A binder for this site on the bacterial plasmid stabilization protein has to cover a hydrophobic patch while accommodating the charges around it. A strand tryptophan lies beside helical leucines and alanines, bordered by several arginines, a lysine and two glutamates.

Target sequence: MIQLVWTHTFARTARRFLKRTPHLRGEFEHTLRQLEEDPSHPKLRLHPLKGKLAGKHAVSLTYSHRIVLILALEDDQIILLDVGTHDQAYR

Starting nanobody (VHH): QVQLQESGGGLVQAGGSLRLSCAASGSSIEDKVMGWYRQAPGKQREFVAISTDVFTYYAGSVKGRFTISRDNAKNTVYLQMNSLEPEDTAVYYCNVQEGSARYWGQGTQVTVSA

The two are predicted to dock like this:
């Protein structure tokens, strides 16, 4: 089972995100569960990021929301970095 | 500056229960991100549970068995651990986020015998 590493930045942005969008709490939890079980699951749409975010990946939370992460699968870990819309997640 | 003191660890047989406490001083925990982590010998520190004023989340390995809770009047966070397994053996650490900083307690040992 993959261990999710909760960075302090991710914990802060997740709190802010869910405070603004409480109806997405179920989707948020399910997406994190899918990451723990199988990060390659097609529904996650795991993909690398480009430019200043090279070396990082994103998965879909909803059609308009993303979770930004780093894959450290040699250690069975995924490092959670940020959550939000495309514009918010990288500001 | 926030200081954290964990307690409630000990030796327990598999299938047993323990409740860990994390008493905070120096700042209120009411609007803070509080978490429990653990570290087994030879392993990296691992996420267990997180509690905020808007959500809780549990590592998949403990969901359904562990419950994080808080008592704001006592400025204390708890981890109720049920159906303990030998794989739960570790030093358990409480942490708090305040602003951009994370503060850790000294930890409490939990040992689960087969």
């Amino acid at each position: 089972m993959i261990q999710l590493v909760w960075t302090h930045t991710f914990a802060r942005t997740a709190r802010r995100f869910l405070k603004r969008t409480p109806h997405l709490r179920g989707e948020f939890e399910h997406t994190l569960r899918q990451l723990e079980e199988d990060p390659s699951h097609p529904k996650l749409r795991l993909h690398p990021l480009k430019g200043k975010l090279a070396g990082k990946h994103a998965v879909s939370l909803t059609y308009s929301h993303r979770i930004v992460l780093i894959l450290a699968l040699e250690d069975d870990q995924i490092i959670l970095l940020d959550v939000g819309t495309h514009d918010q997640a990288y500001r | 500056q926030v200081q954290l003191q964990e307690s409630g660890g000990g030796l327990v047989q598999a299938g047993g229960s323990l409740r860990l406490s994390c008493a905070a001083s120096g700042s209120s925990i009411e609007d803070k991100v509080m978490g429990w982590y653990r570290q087994a010998p030879g392993k990296q520190r691992e996420f267990v549970a997180i509690s905020t004023d808007v959500f809780t989340y549990y590592a998949g390995s403990v969901k359904g068995r562990f419950t994080i809770s808080r008592d704001n009047a006592k400025n204390t966070v708890y981890l109720q651990m049920n159906s303990l397994e030998p794989e739960d053996t570790a030093v358990y650490y409480c942490n708090v986020q305040e602003g951009s900083a994370r503060y850790w307690g000294q930890g409490t040992q939990v040992t689960v015998s087969a």

All structures and binding changes described here were computed, not observed in an experiment. Numbering is sequential along each chain rather than by an antibody scheme.

The starting nanobody laid CDR2 across the patch, around target Trp6 and Arg15, while CDR3 reached target His8. Each round made replacements in the current lead, the best design up to that point.

## Round 1: F55Y

F55Y added a hydroxyl to CDR2 Phe55, which sat against target Trp6, Ala14, Arg15 and Leu18. Predicted recognition of the target was poorer than in the current lead. Tyr55 kept those contacts and added a hydrogen bond to the backbone of target Ala11. That bond may not have repaid the cost of stripping water from the hydroxyl.

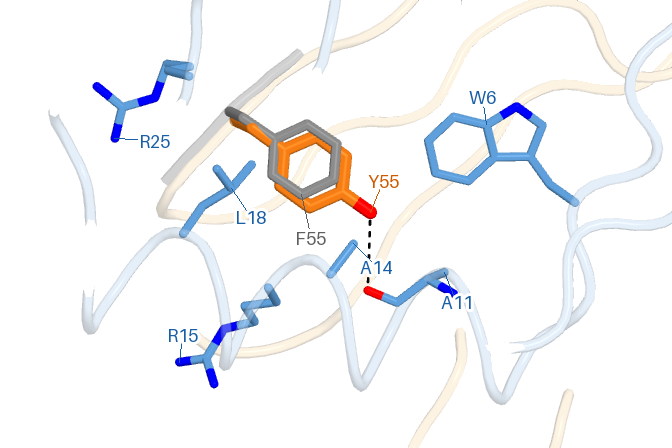
F55Y near target Trp6, Ala11 and Arg15, with the old side chain gray, the new one orange and target residues blue. Only one of the repeated predictions is pictured each time, with dashes for its possible hydrogen bonds; only those that persist from model to model count as bonds in the text.

## Round 2: F55L

F55L exchanged the same ring, between target Trp6 and Leu18, for a branched aliphatic group. This variant was predicted to be a much weaker binder than the current lead. No reliable pose emerged. Hydrophobicity alone was apparently insufficient, and the site may need the broad, flat face of a ring.

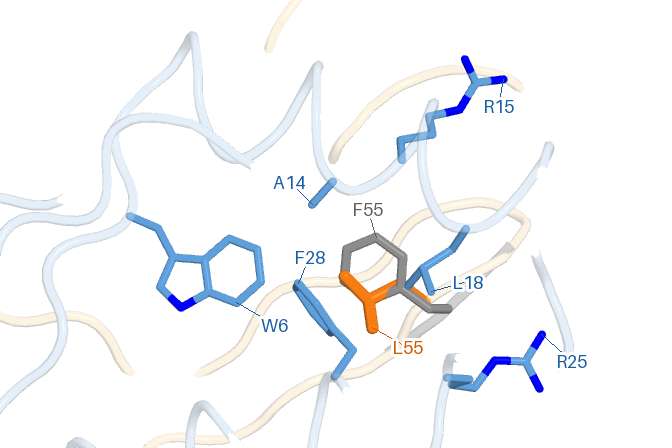
F55L among target Trp6, Ala14, Arg15 and Leu18.

## Round 3: D31T/S100V

D31T/S100V changed CDR1 Asp31, which grazed target Arg15, and CDR3 Ser100, which grazed target His8. The pair fell far short of the current lead in the calculation. Thr31 still brushed target Arg15, Val100 brushed target Arg12, and binder Tyr57 lost its hydrogen bond to target Glu36. Removing an acid near an arginine may have hurt, but these small contact changes did not explain so large a drop.

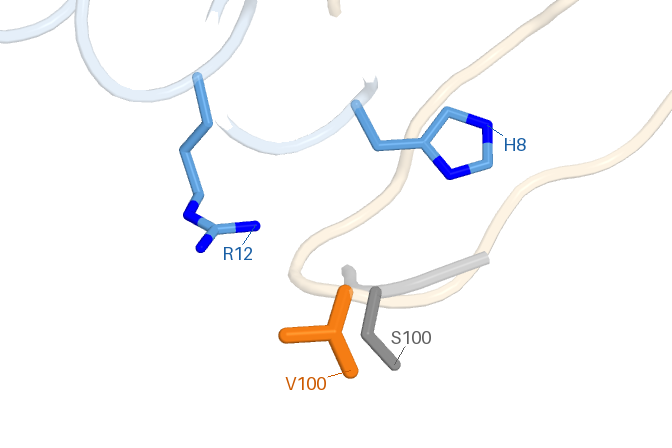
S100V beside target His8 and Arg12.

## Round 4: D53Y

D53Y replaced CDR2 Asp53, the salt-bridge partner of target Arg15. By prediction, it severely impaired binding. The variant could not be placed with confidence. Tyrosine lacks the negative charge and needs much more room, and either difference could have been responsible.

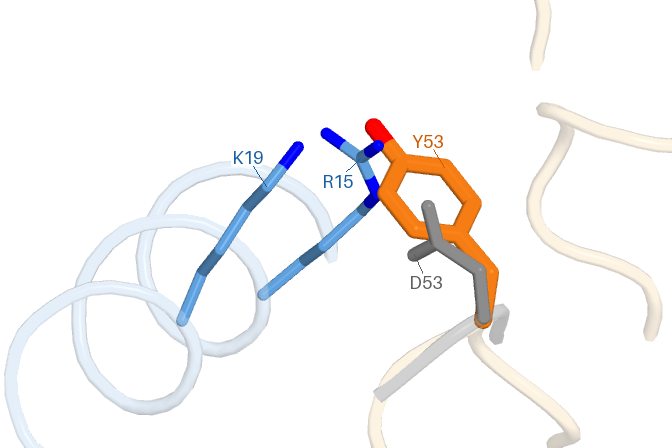
D53Y laid onto the earlier design's pose, with target Arg15 and Lys19.

## Round 5: F55P/G99M

F55P/G99M replaced binder Phe55, in the patch around target Trp6, and CDR3 Gly99, in faint contact with target Arg12. Afterwards, the modelled binder held on far more loosely than the current lead. No dependable pose was found. Proline removes the aromatic ring and constrains the backbone, making it the likelier cause, although the methionine was not tested alone.

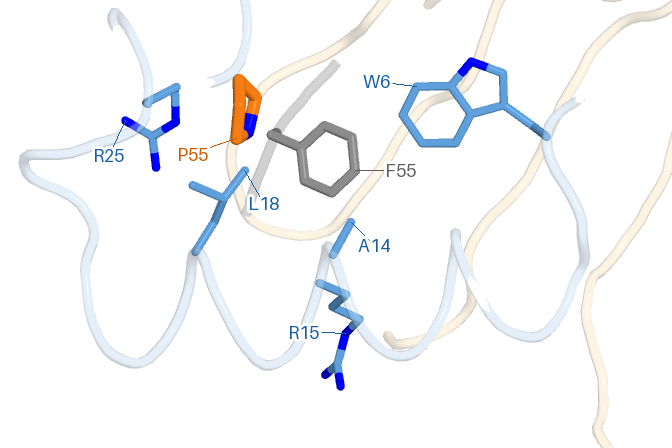
F55P superimposed on the earlier pose, near target Trp6, Arg15 and Leu18.

## Round 6: V33F/R102S

V33F/R102S altered CDR1 Val33, which only just reached target Ala11 and Arg15, and CDR3 Arg102, which lay against target His8 and hydrogen-bonded to the backbone of target Trp6. Predicted recognition was about equal to that of the current lead, so the starting design stayed.

Phe33 rested on target Ala11, Arg12 and Arg15, and Ser102 touched and hydrogen-bonded to target His8. Meanwhile, the bond to target Trp6 disappeared, binder Thr52 left target Arg15, and binder Tyr57 lost its bond to target Glu36. Gains and losses may have cancelled.

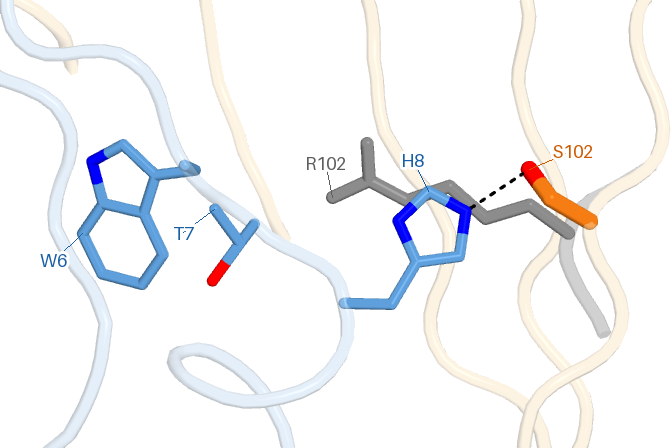
R102S alongside target Trp6, Thr7 and His8.

## Round 7: I50F/Y57N

I50F/Y57N changed two CDR2 residues that met target Trp6. Tyr57 also lay against target Glu29, Leu32 and Arg33, and hydrogen-bonded to target Arg33 and Glu36. The variant was computed to be a far weaker binder than the current lead, and its orientation was uncertain. Asparagine probably covered too little surface, while phenylalanine may have crowded the tryptophan; the effects could not be separated.

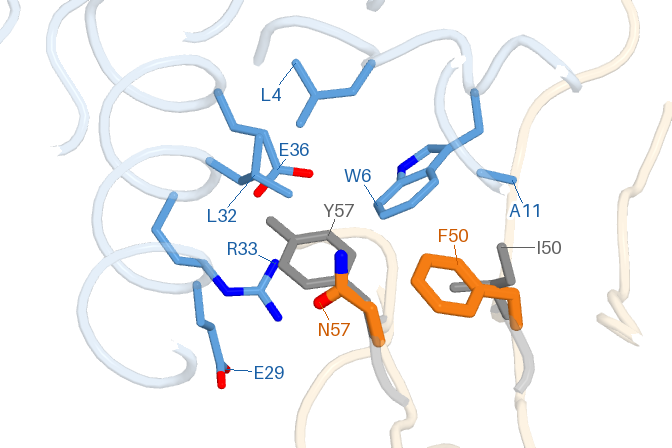
I50F/Y57N laid onto the earlier pose, with target Trp6, Glu29, Leu32 and Arg33.

## Round 8: V54D/G99E

V54D/G99E introduced two acids. Binder Val54 had leaned on target Arg15 and Lys19, with a backbone hydrogen bond to target Arg25, while binder Gly99 skimmed target Arg12. In prediction, the pair underperformed the current lead by a wide margin. There was no trustworthy pose to inspect. Arginine and lysine have long hydrocarbon stems, and valine may have suited those better than a carboxylate, though Glu99 could also have contributed.

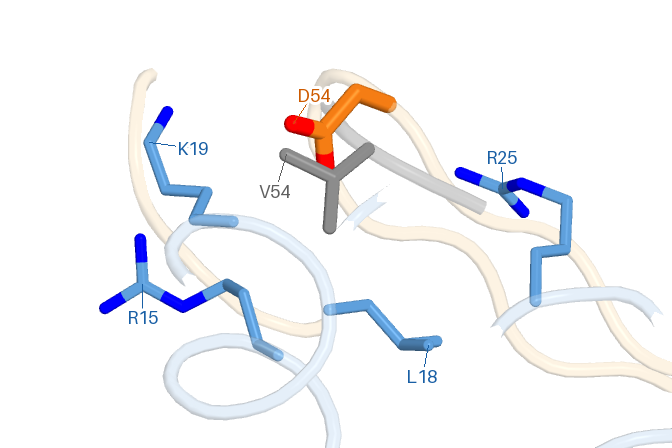
V54D with target Arg15, Leu18, Lys19 and Arg25.

## Round 9: V33I/R102T

V33I/R102T lengthened binder Val33, at the edge of contact with target Ala11 and Arg15, and shortened binder Arg102, which engaged target His8 and the Trp6 backbone. The pair was predicted to improve binding and became the current lead.

Ile33 now sat against target Ala11 and Arg15, whereas Thr102 hardly reached target His8. Hydrogen bonds from binder Tyr57 to target Glu36 and from binder Gln97 to the target His8 backbone were lost. The extra carbon plausibly filled a gap, and shedding an arginine may have helped near a basic surface, but neither replacement was isolated.

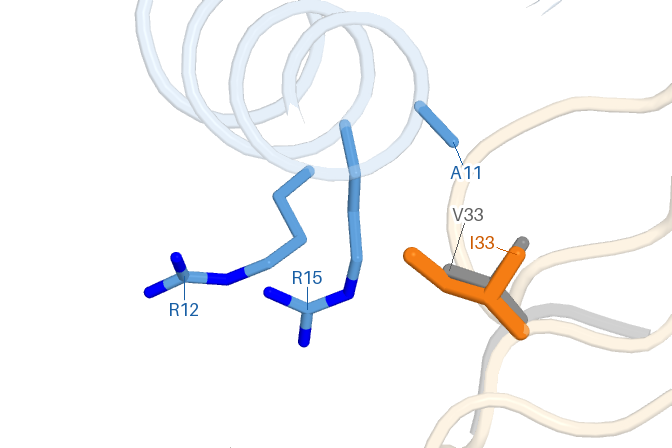
V33I facing target Ala11, Arg12 and Arg15.

## Round 10: I33E/F55E

I33E/F55E replaced binder Ile33, on target Ala11 and Arg15, and binder Phe55, on the patch around target Trp6. The resulting binder was expected to grip far more loosely than the current lead. It found no convincing pose, probably because burying carboxylates against nonpolar surface cost more than the nearby arginine could return.

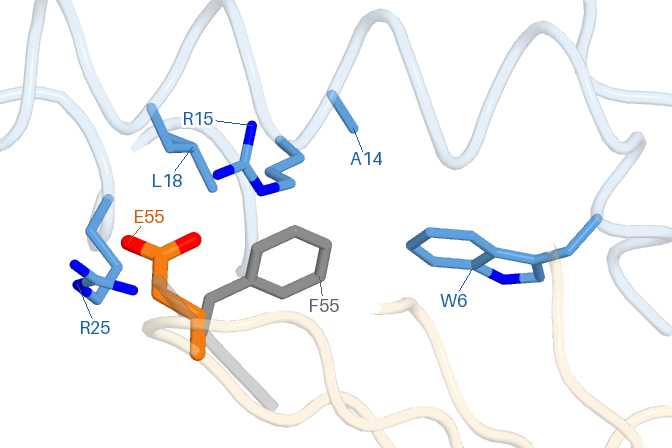
F55E overlaid on the earlier pose, among target Trp6, Ala14, Arg15 and Leu18.

## Round 11: I50Y/V54Q

I50Y/V54Q changed binder Ile50, against target Trp6, and binder Val54, which in this lead touched target Leu18 as well as Arg15 and Lys19. Computed recognition was far poorer than in the current lead, with no reliable placement. Both side chains became larger and more polar, perhaps too much so for these close-fitting positions.

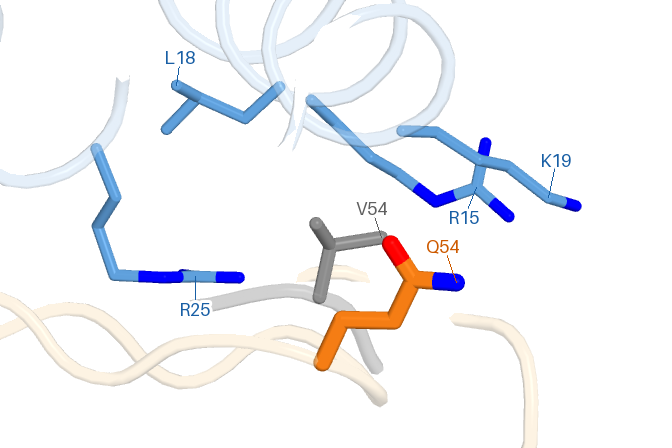
V54Q laid onto the earlier pose, beside target Arg15, Leu18 and Lys19.

## Round 12: I33W/I50M

I33W/I50M replaced binder Ile33, next to target Ala11 and Arg15, and binder Ile50, next to target Trp6. The variant was a much weaker predicted binder than the current lead.

Both new residues touched target Trp6, and Trp33 kept target Ala11. Binder Phe55 traded target Arg15 for Phe28, and binder Tyr57 reached target Leu4 and regained its bond to target Glu36. Binder Glu46 and Val54 lost target Gln3 and Leu18, respectively. This looked like a displacement of the packing, possibly by the bulky indole.

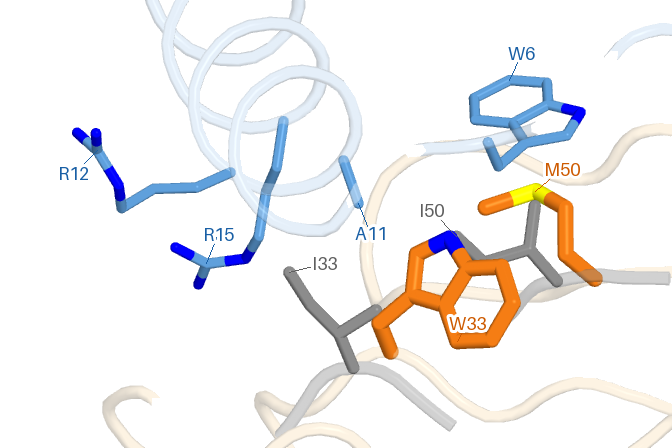
I33W/I50M with target Trp6, Ala11 and Arg15.

## Round 13: M34A/Y57W

M34A/Y57W changed CDR1 Met34, which had no persistent target contact, and binder Tyr57, which covered target Trp6, Glu29, Leu32 and Arg33 and hydrogen-bonded to the last. The pair stood far below the current lead in predicted binding.

Trp57 kept the packing without the hydrogen bond, and Ala34 stayed out of steady contact. Binder Gly99 lost a backbone bond to target His8, although contacts appeared elsewhere, including a salt bridge from binder Asp53 to target Lys19. The contacts did not explain the drop; the indole may have fitted poorly, or alanine may have loosened the nanobody's core.

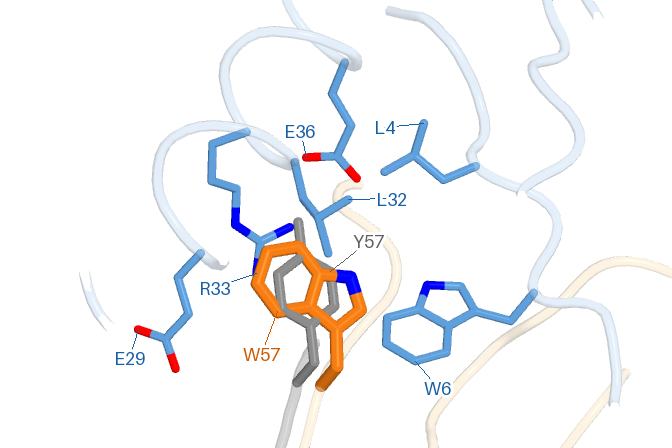
Y57W near target Trp6, Glu29, Leu32 and Arg33.

## Round 14: Y57F

Y57F removed only the hydroxyl from binder Tyr57, the hydrogen-bond partner of target Arg33. It made essentially no difference to predicted binding, and the lead kept tyrosine. Phe57 lost the bond but still covered target Trp6, Glu29, Leu32 and Arg33, suggesting that the ring did most of the work.

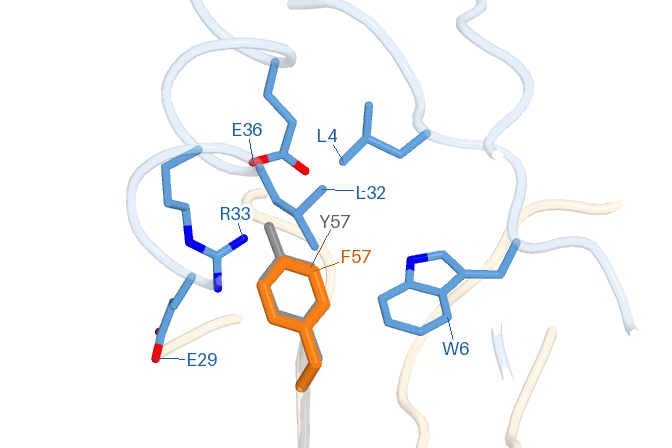
Y57F with target Trp6, Leu32, Arg33 and Glu36.

## Round 15: I33L/T52E

I33L/T52E replaced binder Ile33 and Thr52, both against target Arg15, with Ile33 also meeting target Ala11. The binder was then predicted to hold on more loosely than the current lead. It adopted a different pose, with Leu33 on target Thr7 and Leu81. Glu52 lay on target Thr7 and His8, hydrogen-bonding to target Thr9 and the His8 and Thr9 backbones. These contacts apparently did not compensate for leaving the original arrangement.

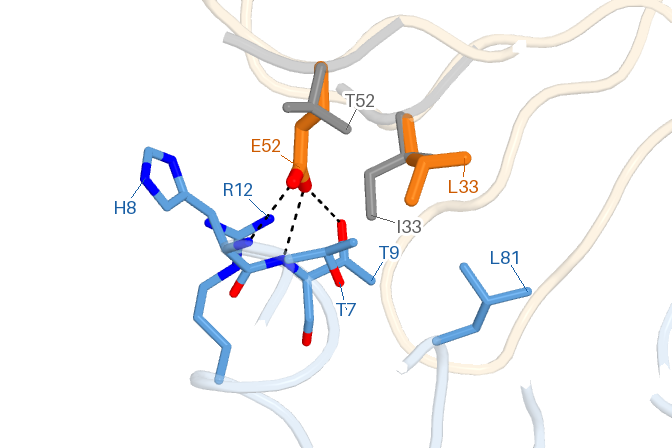
I33L/T52E with the old binder laid onto the new pose, near target Thr7, His8, Thr9 and Leu81.

## Round 16: Y58E

Y58E replaced CDR2 Tyr58, whose backbone hydrogen-bonded to target Arg33. Predicted recognition improved over the current lead, and the replacement was kept. Glu58 preserved the backbone bond, binder Tyr57 regained its bond to target Glu36, and binder Lys63 again rested against target Arg33. No new salt bridge appeared, but the acid may have eased repulsion between that lysine and arginine.

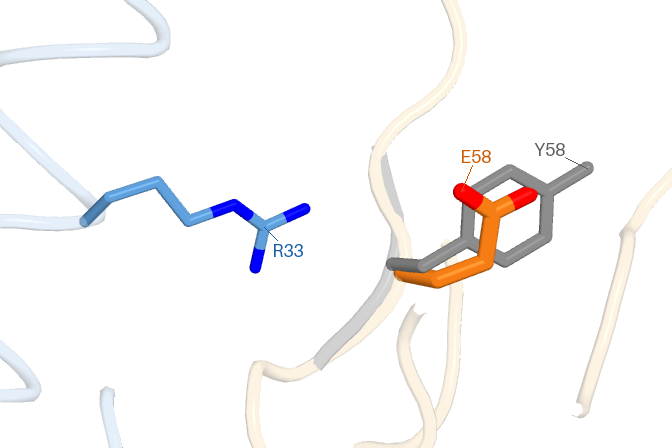
Y58E beside target Arg33.

## What the target wants

The best design carried V33I/Y58E/R102T. It was predicted to bind far better than the starting nanobody, with a confidently modelled interface.

Final sequence: QVQLQESGGGLVQAGGSLRLSCAASGSSIEDKIMGWYRQAPGKQREFVAISTDVFTYEAGSVKGRFTISRDNAKNTVYLQMNSLEPEDTAVYYCNVQEGSATYWGQGTQVTVSA

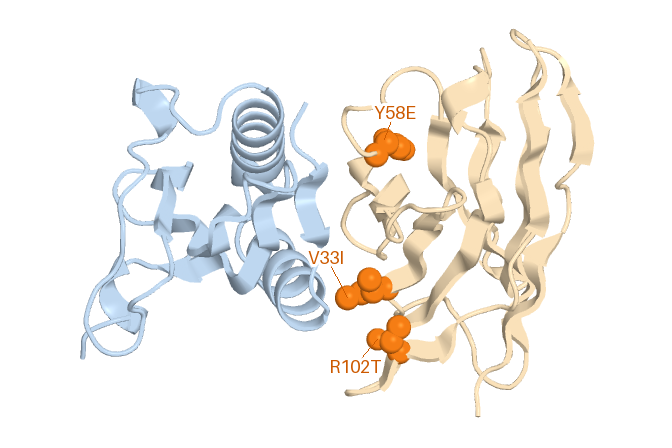
The final complex, with the target pale blue, the binder pale orange and the V33I/Y58E/R102T side chains as orange spheres.

The predictions favored an interface carried by CDR2, with phenylalanine at binder position 55 and tyrosine or phenylalanine at 57, both against target Trp6. Around those rings they favored compact, branched hydrophobes in binder Ile33, Ile50 and Val54, with binder Asp53 paired to target Arg15. At the rim, they favored glutamate at binder position 58 and did not require arginine at 102. The evidence for positions 33, 50, 54 and 102 came only from paired replacements and was therefore less certain.

They argued against removing or hydroxylating the ring at binder position 55, and against combinations that put aromatic bulk at 50 or acids at 33, 54 or 55, however basic the neighboring target residues. Extra hydrogen bonds were a poor guide to predicted binding. The favored binder kept a close nonpolar fit in the center and added its negative charge at the edge.